Designing a minibinder against a bacterial DUF4406 protein

Our target is a bacterial DUF4406 domain-containing protein.

Here is its sequence: MRLYLAGPMTGYPDYNYPAFFAAADALRHAGYTILNPADIGLHPTWTWADYMRVGLDTLTTHAEAVAVLPGWEASRGARLEVRLARRLGLRVHTVFTWHALTPLFIPRRFTWSASAASVARILDSQ

And here is the starting binder: SEEERRKRRVLQALLDEITEIERELIESGAEELIRSGSLPRSDYFSDEFMQRLERAIDEAEAAEQ

A model of the two together, with the target as the first chain:
């Protein structure tokens, strides 16, 4: 199941990339496929519109649902992505809730690489 | 499929609206201020811009009819 990460970047240390990478690692260990905007990286020649086009294309074309990071409610970019996702009929939950929902969405035939306690420690390091 | 065509229409409408907003920012001089660091990038996501993007979604859905 492909989850798009939405959360605040502007105004955070290091564009909040550590929080995005930590959330991606936790949910990937649970068995989700993660579409992480932090993987786009910095492109010196890109305008804001270039970043928006890539993010909206990824969300609309490839995402099956959305996971939100802490602080998303204060981020206009994350709020836009959440509003669009809801209009497209995509589920929206926190990173913590998606991890708790793992038994419902991830087949048991996969070998889990992390315990729930290990994942909670990763998310708490945000 | 019909859902895939709907998603593609919505995406195209959003991309077109972003292009229009970018053109307006260029014409107003705001893009130069943003590139120079004089205007924060967060101003891109004003309430007006969010409403325009939402309207673009509604218009793409109505065009199906």

Every structure and effect described here comes from a prediction model, and real binding may differ.

We begin with Arg35→Met/Tyr44→Glu in the binder. What this mutant produces is essentially unaltered predicted binding. Arg35, in helix 2, only grazes the target's Thr47, while Tyr44, in the loop, rests on its Trp48. Neither replacement keeps a steady contact, but the binder shifts and its Ile34 settles on Thr47, perhaps compensating. The starting design remains the parent, the design we build on.

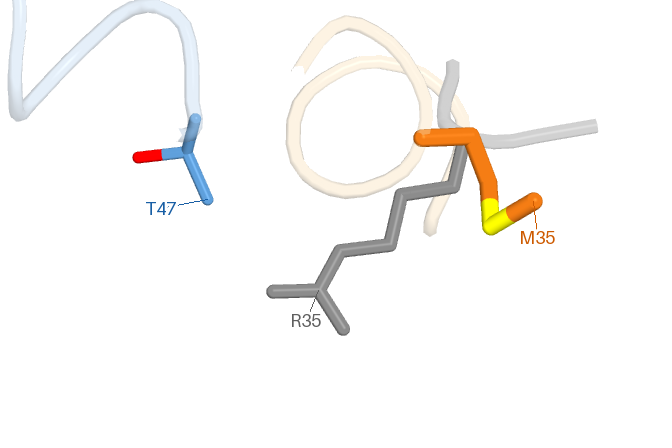
Arg35→Met near the target's Thr47, with the old side chain in gray, the new one in orange and target residues in blue. Throughout, dashed lines are the polar contacts of just the one model drawn; a bond that most other predictions lack is treated as absent in the text.

Next comes Leu53→Asp/Glu61→Lys, and the predicted outcome is a large loss of binding. In helix 3, Leu53 lies against the target's Leu80 and Glu61 forms a salt bridge with its Arg87. The mutant has no reliable bound structure. A charge against a leucine and a lysine facing an arginine could each be responsible.

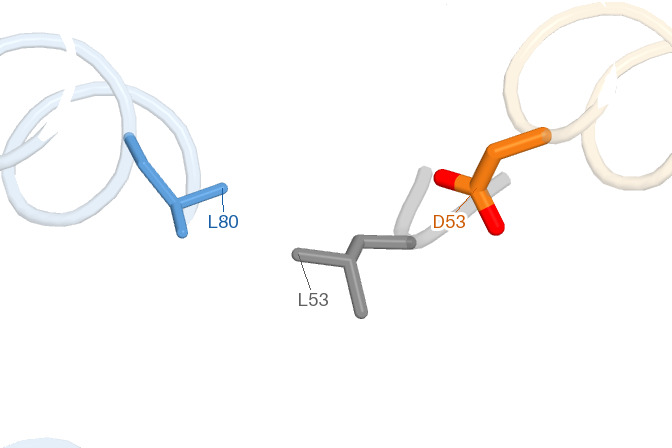
Leu53→Asp overlaid on the parent's pose, beside the target's Leu80.

The Ser28→Ala/Glu54→Tyr mutant is expected to lose much of its affinity. Ser28 has no steady contact, whereas Glu54 lies along the target's Arg83 and pairs with its charge. Losing that salt bridge may matter, but the model cannot place this mutant confidently, so the cause stays open.

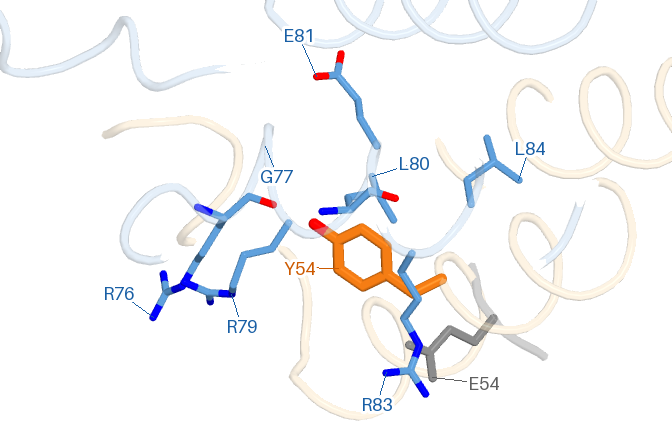
Glu54→Tyr overlaid on the parent's pose, near target residues including Arg79, Leu80 and Arg83.

Now take Leu11→Asp/Leu25→Glu, which may well bind far less tightly than the parent, according to the model. Both leucines belong to helix 1, with Leu11 covering the target's Leu56, Asp57 and Thr60, and Leu25 touching its Trp48. No convincing complex emerges. Burying carboxylates is costly, and Asp11 would also face the like charge of Asp57.

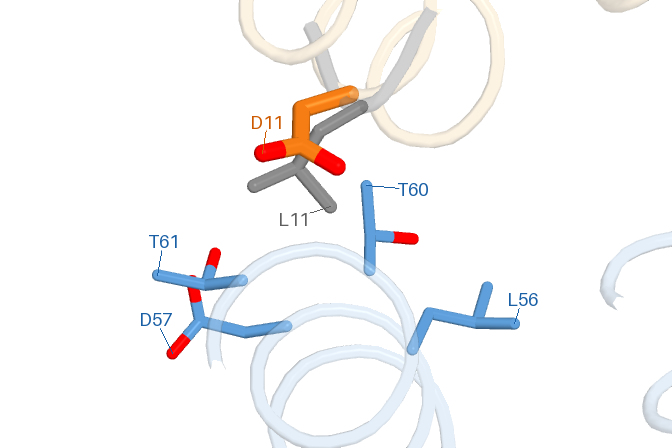
Leu11→Asp overlaid on the parent's pose, with the target's Leu56, Asp57, Thr60 and Thr61.

With Ser42→Leu/Ile57→Lys, predicted affinity goes down sharply. Ser42 merely brushes the target's Arg76, but Ile57, in helix 3, nestles against its Leu84 and Arg87. The mutant finds no dependable pose, plausibly because lysine brings a positive charge to a greasy spot beside an arginine.

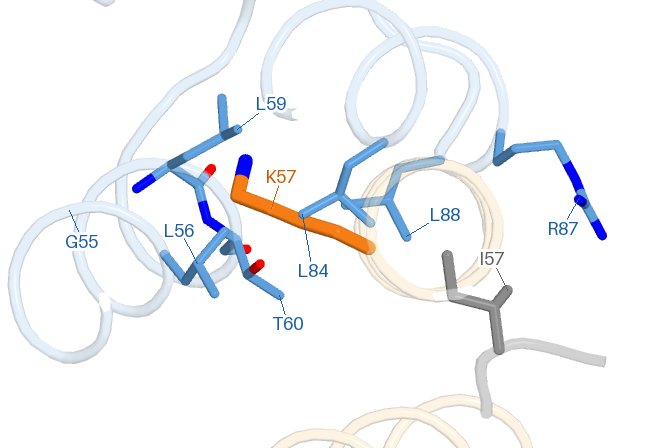
Ile57→Lys overlaid on the parent's pose, near target residues including Leu84, Arg87 and Leu88.

Following Leu39→Gly/Met50→Phe, the target is predicted to be bound better than by the parent. Leu39, in the loop, has no steady contact, and glycine there lightly touches the target's Tyr15 and Tyr51. In helix 3, Met50 lies on the target's Arg79 and Leu80, while the new phenylalanine lies on its Arg76.

The whole binder shifts. Its Arg6 gains the target's Leu88 and its Ile34 gains Thr47, while its Leu25 and Phe45 give up some packing. Glycine may let the loop settle, and an aromatic ring suits the flat face of an arginine, but we cannot divide the credit. This mutant becomes the parent.

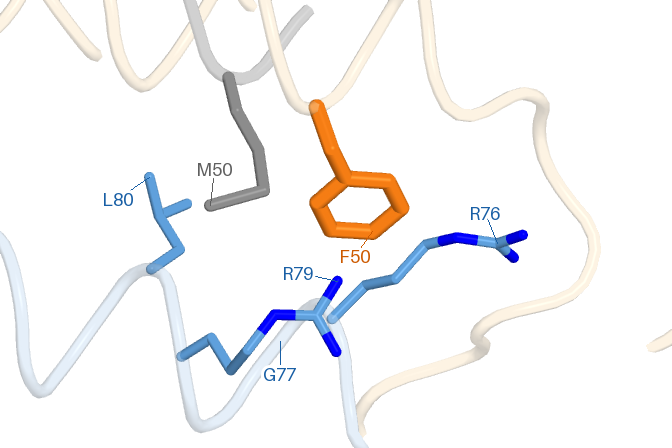
Met50→Phe with the target's Arg76, Gly77, Arg79 and Leu80.

What Lys7→His/Leu11→Asn produces is far weaker predicted binding, without a trustworthy pose. In the parent, Lys7 leans on the target's Leu88, and Leu11 still covers the patch around its Leu56. Asparagine is neutral, so simply losing the hydrophobic side chain may be enough, though the histidine could contribute.

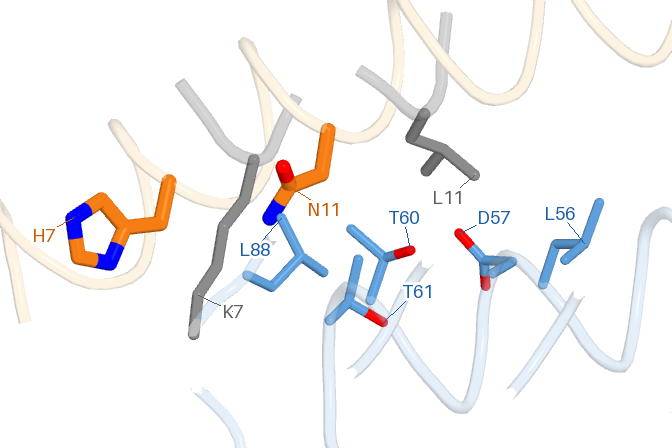
Leu11→Asn and Lys7→His overlaid on the parent's pose, with target residues including Leu56, Asp57, Thr60 and Leu88.

The predicted outcome of Gly39→Asp/Ile57→Thr is a loss of binding. Asp39 makes firmer contact with the target's Tyr15 than glycine does, but the smaller, more polar Thr57 scarcely reaches the Leu84 and Arg87 that isoleucine covers. The binder's Pro40 also leaves the target's Tyr17. A new salt bridge from the binder's Glu54 to Arg83 apparently cannot make up for this, and we keep the parent.

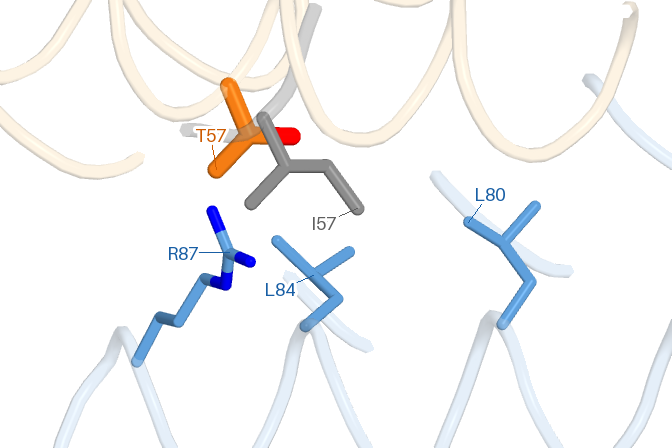
Ile57→Thr with the target's Leu80, Leu84 and Arg87.

The Arg6→Lys/Asp47→Asn/Asp58→Gly mutant is expected to lose affinity. Arg6 hydrogen-bonds to the target's backbone at Arg87 and Leu88, whereas lysine only grazes Arg87. In helix 3, Asp47 pairs with the target's Arg76, and Asp58 with its Arg83 and Arg87. Their neutral replacements keep only faint contacts. These lost polar links probably outweigh the packing gained by the binder's Tyr44 and Phe45.

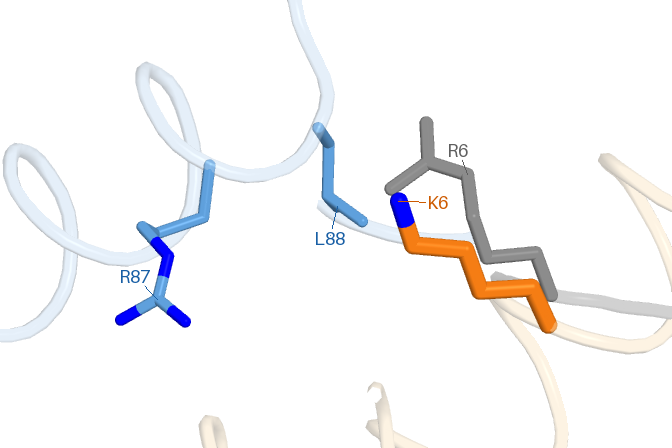
Arg6→Lys with the target's Arg87 and Leu88.

On its prediction, Leu11→Val/Pro40→Asp may well bind much less tightly than the parent. Pro40 sits in a pocket lined by the target's Met9, Tyr15, Tyr17, Leu42 and Tyr51, an unlikely home for a carboxylate. Valine at 11 stays hydrophobic but has less reach toward the target's Leu56. Either could explain why no clear pose appears.

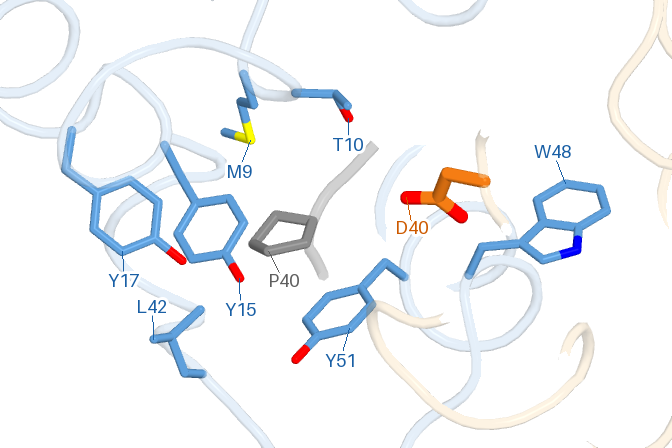
Pro40→Asp overlaid on the parent's pose, among target residues including Met9, Tyr15, Tyr17, Leu42 and Tyr51.

With Ser38→Asn/Arg41→Gly/Glu54→Tyr, predicted affinity goes up. Asn38 extends serine's light contacts with the target's Tyr15 and Trp46 to Pro44 and Thr47. Gly41 gives up arginine's contacts with the target's Tyr4, Pro37 and Glu81, yet keeps the backbone hydrogen bond to its Thr10. Tyr54 covers both Leu80 and Arg83 on the target, where glutamate reaches only Arg83.

The binder's Gly37 now bonds backbone to backbone with the target's Trp48, and its Asp43 gains Trp48 and Arg76, although its Arg6 and Leu14 lose some contacts. Perhaps shedding the bulky arginine lets the loop fit better. Notice that Tyr54 also appeared in a mutant that fared badly, so its value may depend on its neighbors. We carry all three swaps forward.

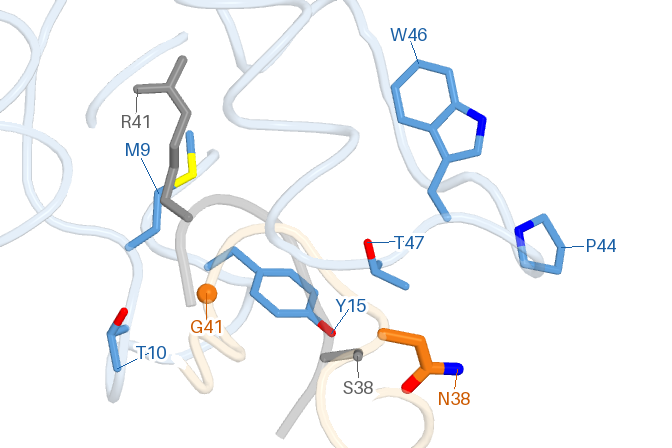
Arg41→Gly and Ser38→Asn, with the old binder overlaid on the new pose, near target residues including Thr10, Tyr15, Pro44 and Trp46.

Following Leu11→Ile/Asp43→Arg/Asp58→Asn, the target is expected to be bound far worse, and the model settles on no pose. The binder's Asp43 pairs with the target's Arg76, and its Asp58 with Arg83 and Arg87. Reversing one charge and erasing the other likely hurts, and isoleucine's branching may alter the fit at 11.

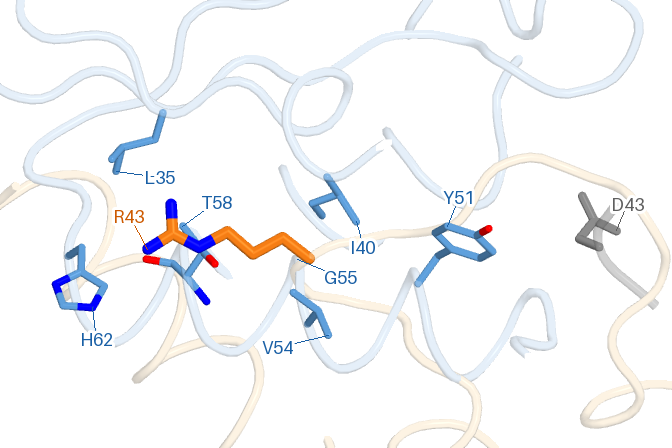
Asp43→Arg overlaid on the parent's pose, with target residues including Tyr51, Val54 and Thr58.

What Leu14→Trp/Gly41→Asn/Asp58→Glu produces is much weaker predicted binding, with the complex left uncertain. Tryptophan may be too large where Leu14 meets the target's Leu56. Asparagine could disturb the loop where Gly41 bonds to the target's Thr10, and glutamate keeps the charge at 58 but lengthens its reach. We cannot separate these effects.

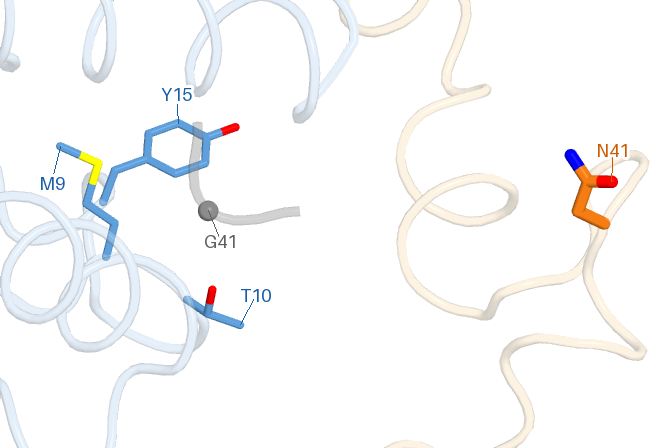
Gly41→Asn overlaid on the parent's pose, with the target's Met9, Thr10 and Tyr15.

The predicted outcome of Val10→Tyr/Ser42→Met/Asp43→Lys is a large loss of binding. Val10 fits against the target's Leu88, and Ser42 skims its Tyr15 and Trp48, so larger residues may crowd both sites. With no credible pose we can only infer, but this is another positive charge at 43, where the parent pairs with the target's Arg76.

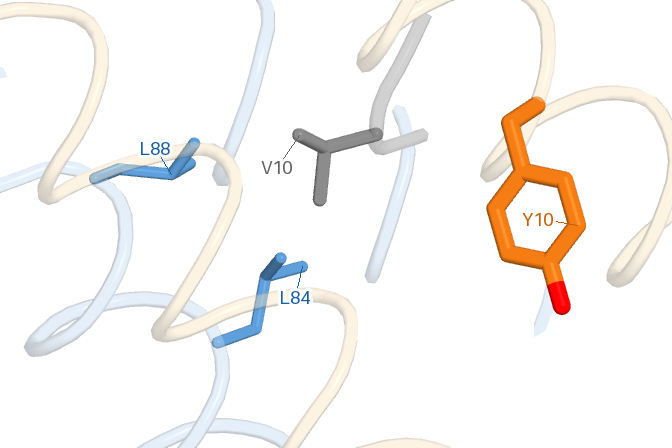
Val10→Tyr overlaid on the parent's pose, with the target's Leu84 and Leu88.

The Lys7→Arg/Val10→Asn/Gly41→Thr mutant is expected to lose a great deal of affinity, and its placement is unreliable. Lys7 and Val10 both rest on the target's Leu88, and asparagine would make that contact polar. Threonine may also restrict the backbone that reaches the target's Thr10.

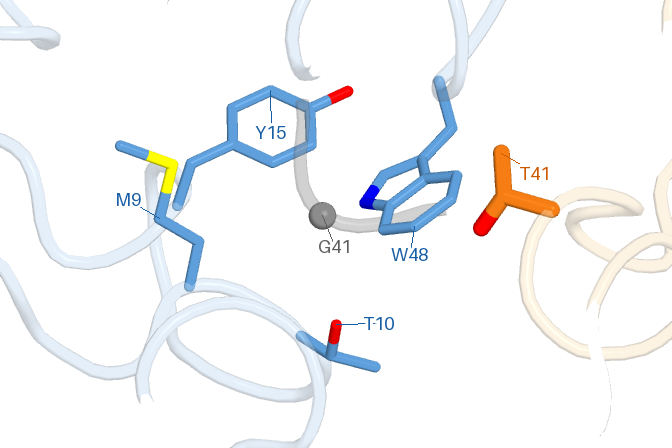
Gly41→Thr overlaid on the parent's pose, with the target's Met9, Thr10, Tyr15 and Trp48.

As modelled, Lys7→Asn/Leu14→Phe may well bind far less tightly than the parent. Asparagine shortens the chain that lies on the target's Leu88, and phenylalanine puts a rigid ring where leucine meets its Leu56. No firm pose results. As with tryptophan, crowding at 14 is a reasonable guess.

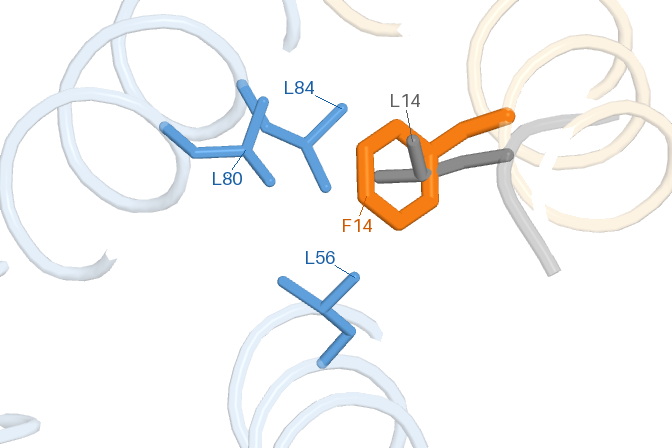
Leu14→Phe with the target's Leu56, Leu80 and Leu84.

With Gly37→Ser/Glu61→Ala, predicted affinity goes up. Ser37 keeps glycine's backbone hydrogen bond to the target's Trp48. Glu61 hardly touches the target's Arg87 in this parent, whereas alanine sits against it, and the binder's Asp58 now packs there too. A small side chain may let helix 3 lie more snugly, though serine could also help. Both swaps stay.

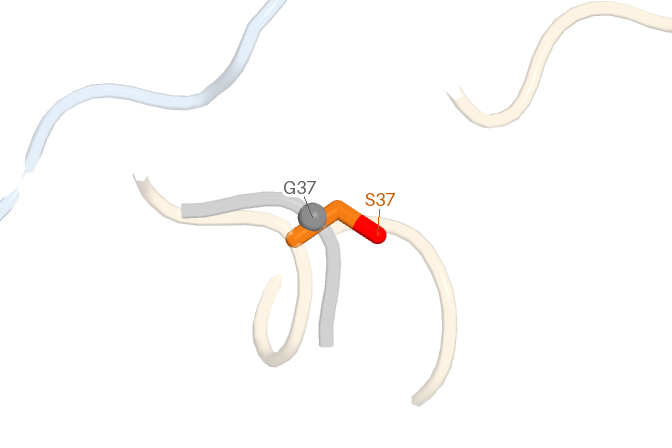
Gly37→Ser, with no target residue close enough to be drawn.

That mutant is our best design, with a confidently modelled interface and far better predicted binding than the start. It carries Gly37→Ser/Ser38→Asn/Leu39→Gly/Arg41→Gly/Met50→Phe/Glu54→Tyr/Glu61→Ala.

Here is its sequence: SEEERRKRRVLQALLDEITEIERELIESGAEELIRSSNGPGSDYFSDEFFQRLYRAIDEAAAAEQ

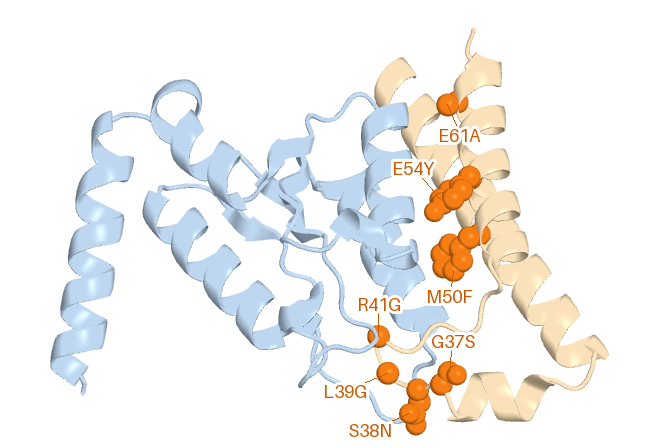
The final complex, with the target in pale blue, the binder in pale orange and side chains that differ from the start as orange spheres.

So what does this target want? Every mutant combines swaps, so each preference is an inference. On helix 1, the predictions favor modest aliphatic side chains, with Val10 on the target's Leu88 and Leu11 and Leu14 on its Leu56, plus Arg6 reaching the backbone of its Arg87. In the loop, they favor Pro40 in the tyrosine-lined pocket, glycines on either side, and backbone hydrogen bonds to the target's Thr10 and Trp48.

Along the target's arginine-rich helix, they favor aromatic rings at binder positions 50 and 54, hydrophobic Leu53 and Ile57, and a small residue at 61. Aspartates at 43, 47 and 58 answer the target's Arg76, Arg83 and Arg87. They argue against positive charges facing those arginines, polar residues on the hydrophobic patches, bulky rings at 10 or 14, and replacing Leu11.